# Nanobody design against a Thomasclavelia ramosa DUF6673 domain-containing protein

The starting design is a 122-residue nanobody that sets all three CDRs against a mostly helical surface of the target, a DUF6673 domain-containing protein from Thomasclavelia ramosa. All structures and binding outcomes here are computed, not measured.

Target sequence: MSLEELKKLYDIDFEDIDFLERYYNAYTKFNNRIKSIKKDGNVIEKLKKTCEYYRKFFDEIFGNGASNKLFGNKNNIRLLEETLMTLIQENERTNERMASRRMKVQPKNRAQRRNQK

Starting design: DVQLVESGGGSVQAGGSLRLSCAASGRTFVLFVMAWFRQAPGKEREFVVAINWNLDITSYADSVKGRFTISVDNAKDTVYLQMNSLKPEDTAVYYCAASHRVFVDPDELGYWGLGTQVTVSS

Predicted structure:
Amino acid sequence: MSLEELKKLYDIDFEDIDFLERYYNAYTKFNNRIKSIKKDGNVIEKLKKTCEYYRKFFDEIFGNGASNKLFGNKNNIRLLEETLMTLIQENERTNERMASRRMKVQPKNRAQRRNQK
Amino acid sequence: DVQLVESGGGSVQAGGSLRLSCAASGRTFVLFVMAWFRQAPGKEREFVVAINWNLDITSYADSVKGRFTISVDNAKDTVYLQMNSLKPEDTAVYYCAASHRVFVDPDELGYWGLGTQVTVSS
Repeated sequence: MSLEELKKLYDIDFEDIDFLERYYNAYTKFNNRIKSIKKDGNVIEKLKKTCEYYRKFFDEIFGNGASNKLFGNKNNIRLLEETLMTLIQENERTNERMASRRMKVQPKNRAQRRNQK
Repeated sequence: DVQLVESGGGSVQAGGSLRLSCAASGRTFVLFVMAWFRQAPGKEREFVVAINWNLDITSYADSVKGRFTISVDNAKDTVYLQMNSLKPEDTAVYYCAASHRVFVDPDELGYWGLGTQVTVSS
């Protein structure tokens, strides 16, 4: 799911501290849940658990029912992965924008010296 | 950002063994696929082995089957490559690679380490 499609449904703002808190809390729970999947199950059971934990991740960020609104009853793992990657990429773009703003405001002494040498 | 750091390379006589490690560092979502590639001087990088540790699916290149074994410690976000019965043709820089995707082709792995040298003397 694209960022444009997500933003039509939900507020996505990695500069909002409340949003950031929900994102990183959900991120931590997702990683722990995935790491707890038992290796000795069959592949389909492991994929079902993986999809379940993706859906919980989105519900924790966007609220109860969000995964149903975004994905319906489909457990398409590529769609879930692509939607996660969309959030990861937007967080990275936000970090880059914040770093660029700091360079405009702060003294550029170290960067300017490297370029002159 | 995810950084992959390889270690355990070195020089060994033919028939010997080495164990490579690759650790993922930084804040990141789980890496479902981890792989090893190698590149000998003057040659193109080639696939060695990949594992989806969550699904327990492993694929080895034919040239290393039976000699190399991949394993994962997901608590440490670390993958290991046990290399036994080493041959001079195993001499290469070994690269760790990884992906957040459960289903990914080897040419679509998004994260790569800087590599570790393995040299096998006859």

Numbering is sequential along each chain, not by an antibody scheme. In CDR1, Phe29 nestles among the target's Tyr23, Tyr27, Phe30, Phe57, Leu84 and Ile88, while its neighbors Thr28 and Val30 make backbone hydrogen bonds to target Asn31. CDR2 meets the target between Ile34 and Thr50, and CDR3 lies against target Leu47, Ile77, Glu81 and Met85.

Step 1. The His100Asn variant's engagement with the target is predicted to remain steady. In CDR3, His100 rests on target Met85, whereas the smaller asparagine only grazes Tyr54, Met85 and Ile88. New backbone hydrogen bonds to target Lys39 and Lys46 may offset the packing that binder Val102 and Phe103 lose. The starting design remains the running best.

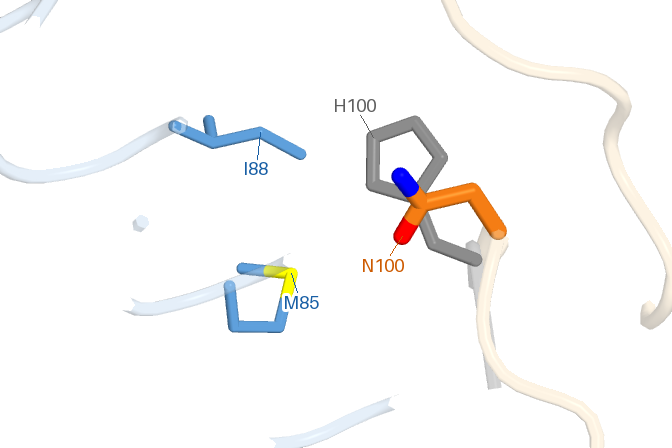
His100Asn beside target Met85 and Ile88, with the old side chain gray, the new one orange and target residues blue. In every panel, a dashed line is a polar contact in that particular model; only those that persist from model to model count as bonds in the text.

Step 2. The predicted effect of Phe32Trp on binding, judged against the running best, is a reduction. Phe32 in CDR1 leans on target Ile34, and the variant cannot be placed with confidence. The larger ring may not fit here, and phenylalanine stays.

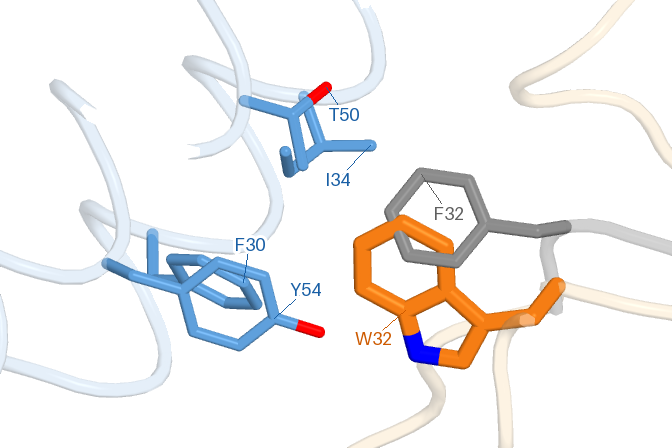
Phe32Trp with target Phe30, Ile34, Thr50 and Tyr54.

Step 3. Carrying Val30Met, the binder is expected to attach far less firmly. Val30 touches target Ile34 while holding the CDR1 backbone against Asn31. No reliable pose emerges for the variant, but a long, flexible side chain could disturb that close approach. Valine stays.

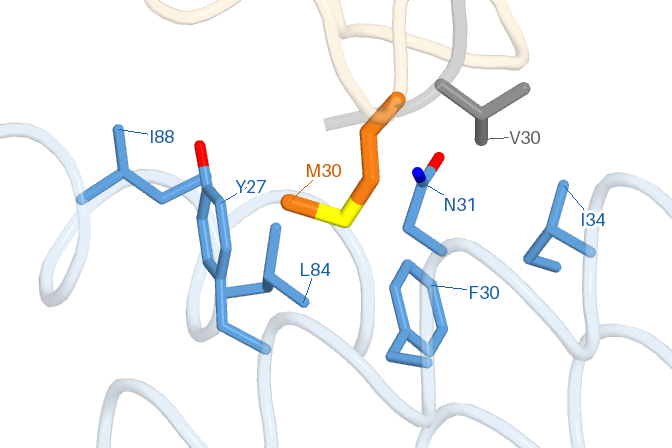
Val30Met with target Tyr27, Phe30, Asn31 and Ile34.

Step 4. With Arg27Pro and Phe32Val, the binder's modelled grip is far worse, and both are dropped. The original CDR1 residues lie against target Tyr24 and Ile34, respectively, and the variant's placement is uncertain. Proline may strain the loop and valine may fall short of Ile34, but their effects cannot be separated.

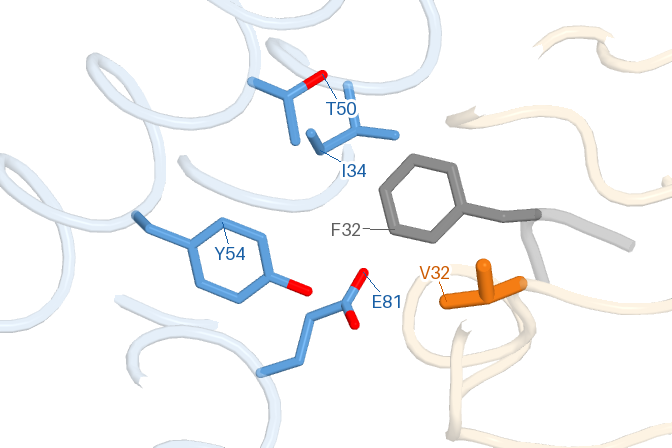
Phe32Val with target Ile34, Thr50, Tyr54 and Glu81.

Step 5. Phe32Leu and Phe103Trp together are predicted to harm binding. Leu32 only brushes target Ile34 and Tyr54, while Trp103 in CDR3 keeps target Ile77 but loses Leu47. Thinner hydrophobic packing at either site could be responsible, despite a new backbone hydrogen bond between binder Asn74 and target Lys35. Neither substitution is kept.

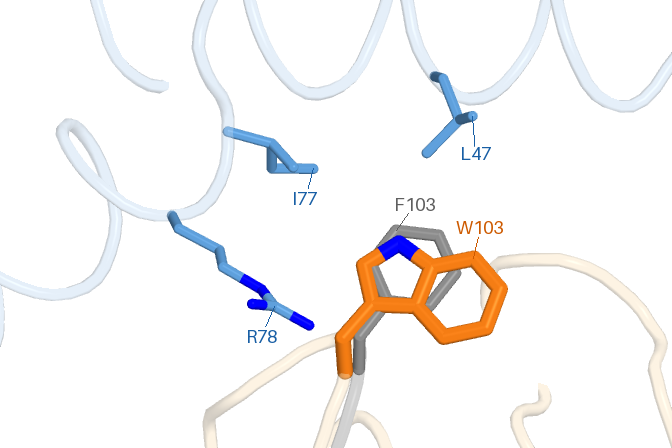
Phe103Trp with target Leu47, Ile77 and Arg78.

Step 6. With Val30Phe and Arg101Asn, predicted engagement fades sharply. Val30 sits by target Asn31 and Ile34, and Arg101 in CDR3 lies on target Glu81. The variant has no dependable pose, so crowding by the new ring is only a possibility, and this step cannot divide the blame. Both are discarded.

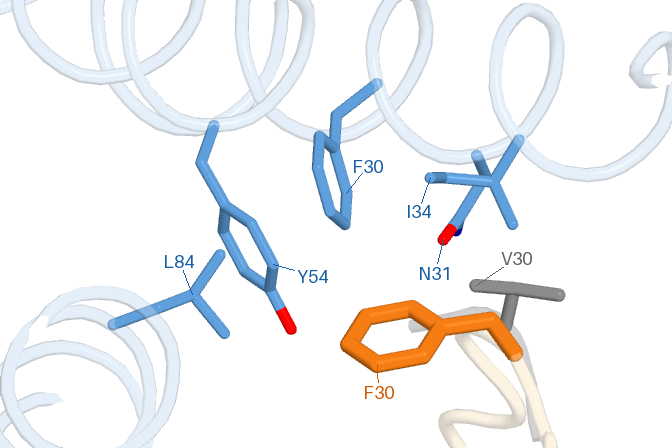
Val30Phe with target Phe30, Asn31, Ile34, Tyr54 and Leu84.

Step 7. The computed effect of Phe29Ser is a large reduction in binding. Phe29 occupies the target's cluster of aromatic and aliphatic side chains, which a small, polar serine would presumably leave unfilled. The variant finds no convincing position and is set aside.

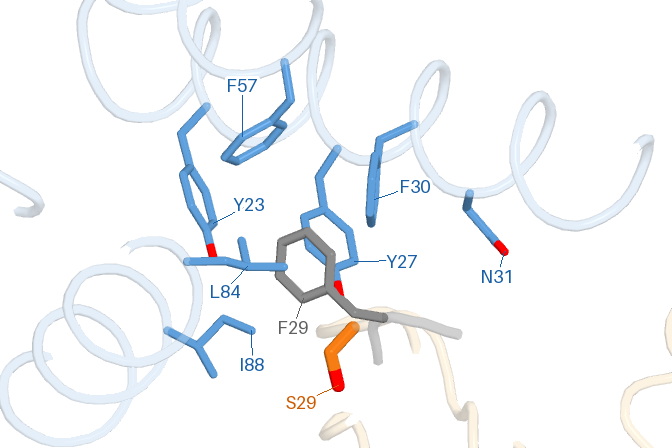
Phe29Ser among target Tyr23, Tyr27, Phe30, Phe57, Leu84 and Ile88.

Step 8. Carrying Phe29Glu, the binder is predicted to attach much less firmly. Again the pose is uncertain. Glutamate removes the ring from the same hydrophobic pocket and offers a charge that would probably be costly to bury. Phe29 stays.

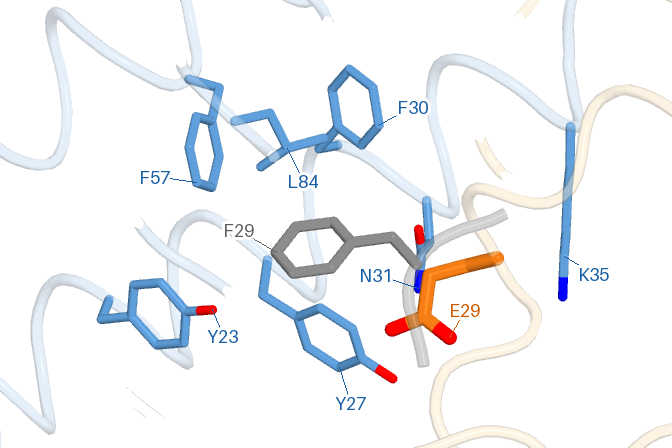
Phe29Glu, laid onto the earlier design's pose, among target Tyr23, Tyr27, Phe30, Phe57 and Leu84.

Step 9. With Arg101Phe, the binder is predicted to grip the target better. Arginine lies against target Glu81 alone, with no salt bridge evident, whereas phenylalanine spreads over Arg78, Glu81, Glu82 and Met85. Charged side chains have nonpolar stems, and these plausibly form a shelf for the ring. Binder Phe103 also gains a backbone hydrogen bond to target Arg78. This variant becomes the running best.

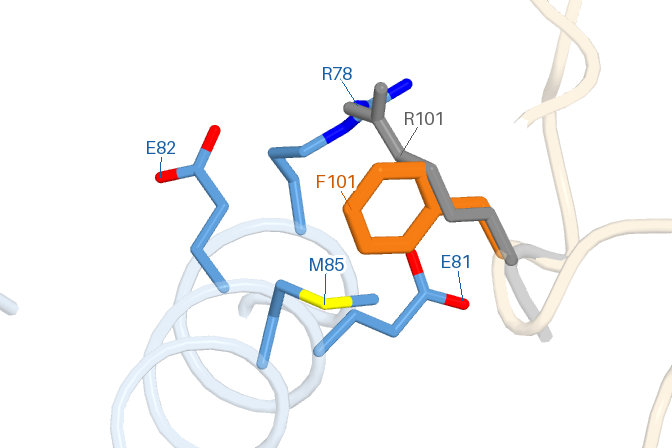
Arg101Phe with target Arg78, Glu81, Glu82 and Met85.

Step 10. Val30Phe, now on its own, is very harmful to predicted binding. Valine fits against target Asn31 and Ile34, and with phenylalanine the binder can no longer be placed reliably. This suggests a tight space, and that this substitution could have been enough to cause the loss in step 6. Valine is retained.

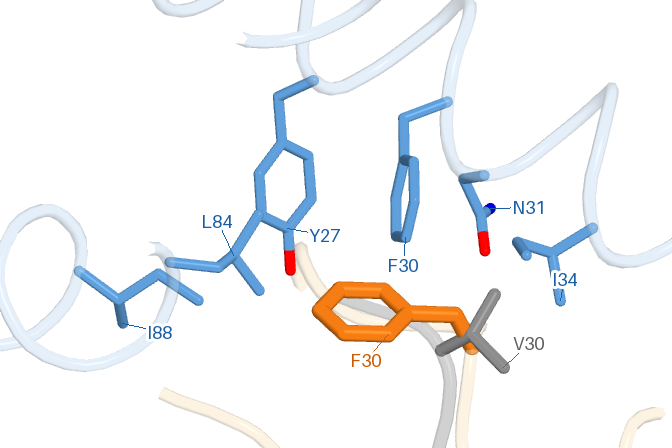
Val30Phe with target Tyr27, Phe30, Asn31 and Ile34.

Step 11. The Val30Asn variant's computed engagement fades steeply, and it is not kept. No trustworthy pose shows what becomes of the contacts with target Asn31 and Ile34. Asparagine is close to valine in size, so bulk alone seems an incomplete explanation: the site appears to need a side chain that is both compact and nonpolar.

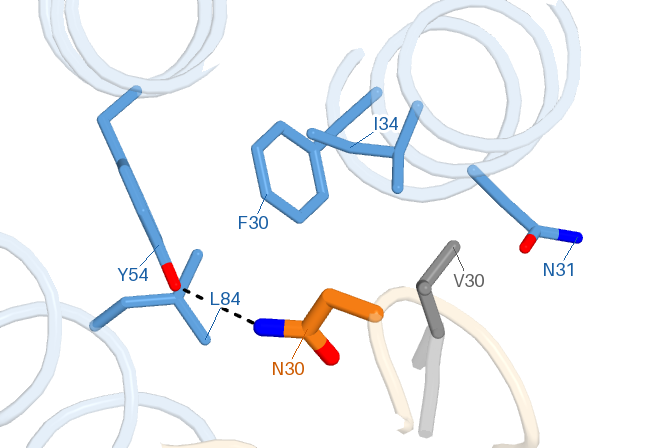
Val30Asn with target Phe30, Asn31, Ile34, Tyr54 and Leu84.

Step 12. Judged against the running best, the predicted effect of Asn54Leu on binding is an improvement. This CDR2 position gives up a hydrogen bond to target Thr50, settles against Ile37 and Lys46, and makes a backbone hydrogen bond to Lys46. Covering the isoleucine and the lysine's hydrocarbon stem probably helps outweigh the lost bond. Elsewhere, binder Val30 picks up target Lys35, and binder Phe32 loses touch with target Thr50. Leu54 joins Phe101 in the running best.

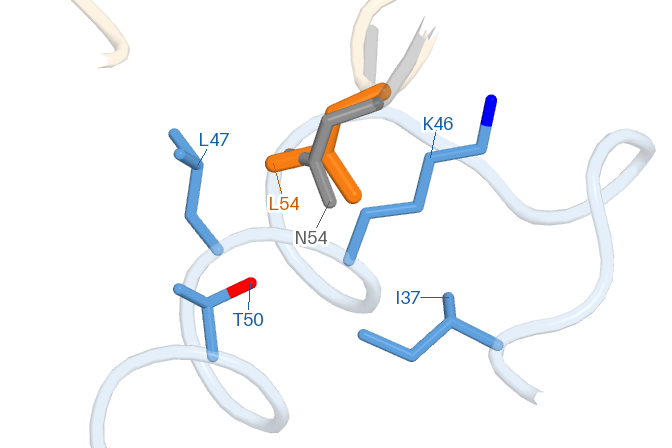
Asn54Leu with target Ile37, Lys46, Leu47 and Thr50.

Step 13. Carrying Phe32His and Leu54Trp, the binder is expected to attach far less firmly. The residues replaced cover target Ile34, Ile37 and Lys46, and the variant's pose is unresolved. Histidine's polarity, tryptophan's bulk or both may upset this patch. Neither goes forward.

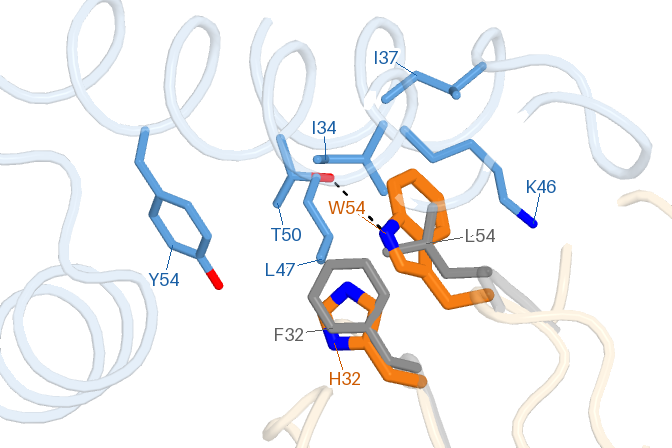
Phe32His and Leu54Trp with target Ile34, Ile37, Lys46, Leu47, Thr50 and Tyr54.

Step 14. With Phe103Leu, the modelled grip is about the same. Leucine loses target Leu47 but still meets Ile77 and has a backbone hydrogen bond to Arg78, while binder Val102 stops packing against target Glu81. The ring therefore seems dispensable here, though the running best keeps Phe103.

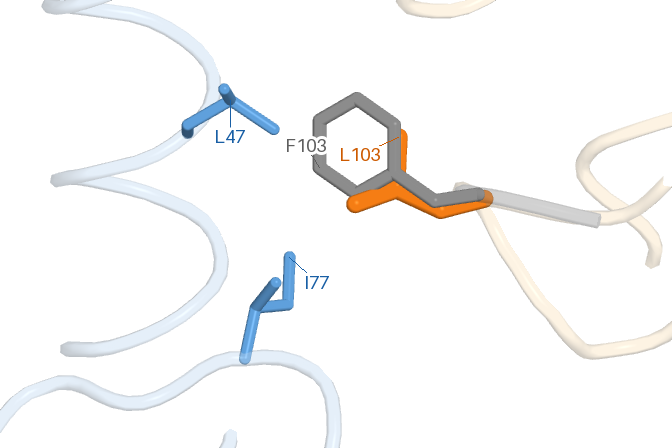
Phe103Leu with target Leu47 and Ile77.

Step 15. His100Asn and Gly110Arg together benefit predicted binding. Gly110 in CDR3 has no steady contact with the target, but arginine reaches over to rest on Met85. Asn100 exchanges histidine's packing on that methionine for glancing contacts with it and nearby target residues, and binder Val102 loses its packing on target Glu81. His100Asn is neutral in step 1, which hints at a role for Arg110, but the background differs and Gly110Arg is never tried alone. Both enter the running best.

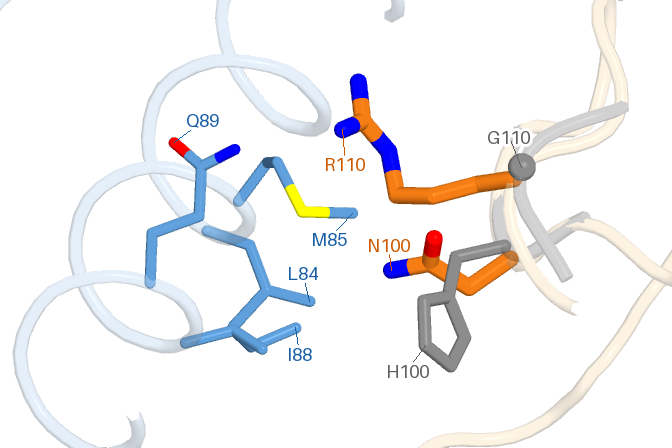
His100Asn and Gly110Arg with target Leu84, Met85, Ile88 and Gln89.

Step 16. The Phe29Ile variant's engagement is predicted to fade. Isoleucine keeps target Tyr27 and Ile88 but misses Tyr23, Phe30, Phe57 and Leu84, and binder Val30 trades target Lys35 for target Phe30. Being hydrophobic is apparently not enough in this pocket without the ring's reach and flat shape. Phe29 stays.

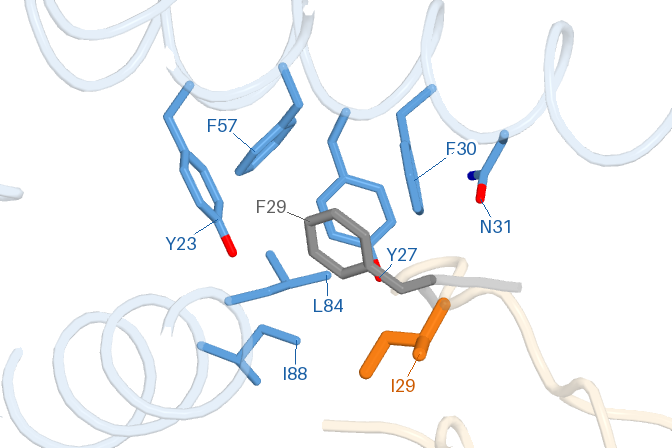
Phe29Ile among target Tyr23, Tyr27, Phe30, Phe57, Leu84 and Ile88.

Step 17. The computed effect of Phe29Ala with Phe103Trp is a reduction in binding. Ala29 gives up the pocket and makes only a backbone hydrogen bond to target Tyr27. Trp103 holds target Leu47 and the bond to Arg78 but loses Ile77. Binder Val30 also loses its bond to target Asn31 and its contact with Lys35, and binder Leu54 its packing on target Lys46. The emptied pocket is a likely contributor, though the pair does not isolate it. Neither substitution is kept.

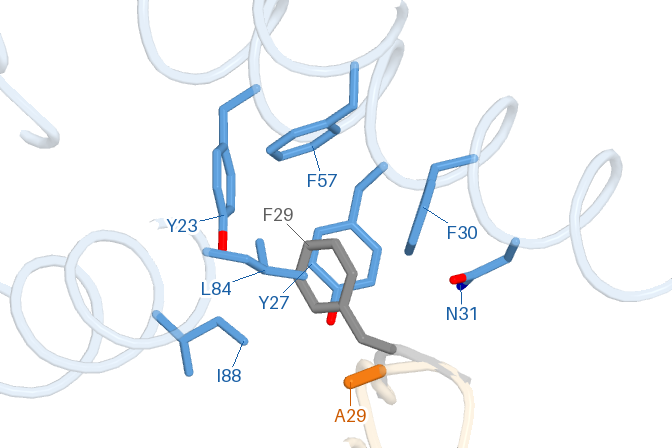
Phe29Ala among target Tyr23, Tyr27, Phe30, Phe57, Leu84 and Ile88.

The best design overall carries Asn54Leu, His100Asn, Arg101Phe and Gly110Arg. It is predicted to bind far better than the starting design, and its interface is modelled with confidence.

Final design: DVQLVESGGGSVQAGGSLRLSCAASGRTFVLFVMAWFRQAPGKEREFVVAINWLLDITSYADSVKGRFTISVDNAKDTVYLQMNSLKPEDTAVYYCAASNFVFVDPDELRYWGLGTQVTVSS

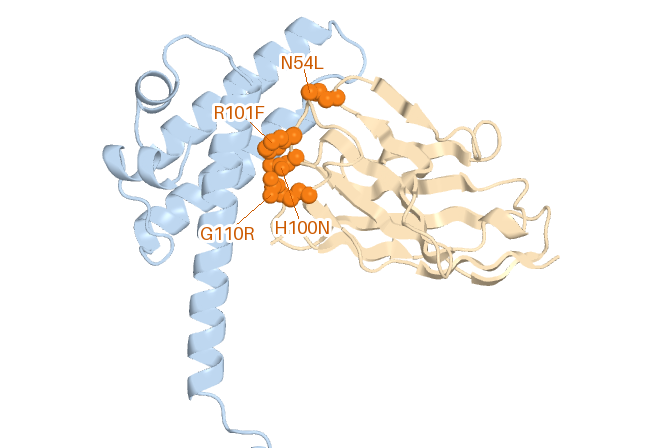
The whole final complex, with the target pale blue, the binder pale orange and the side chains that differ from the start as orange spheres.

Against this target, the predictions favor a binder anchored through CDR1: phenylalanine at 29 to fill the hydrophobic pocket, compact valine at 30 beside target Asn31, and phenylalanine at 32 on target Ile34. The case for Phe32 is the least direct, since only tryptophan is tried there alone. Around that anchor, they favor leucine at binder position 54 against target Ile37 and Lys46, phenylalanine at 101 along the target helix from Arg78 to Met85, and the binder's Asn100 and Arg110 as a pair near target Met85. Binder position 103 accepts phenylalanine or leucine against target Ile77. The predictions argue against small, charged or aliphatic side chains at 29, larger or polar ones at 30, and extra bulk at 32.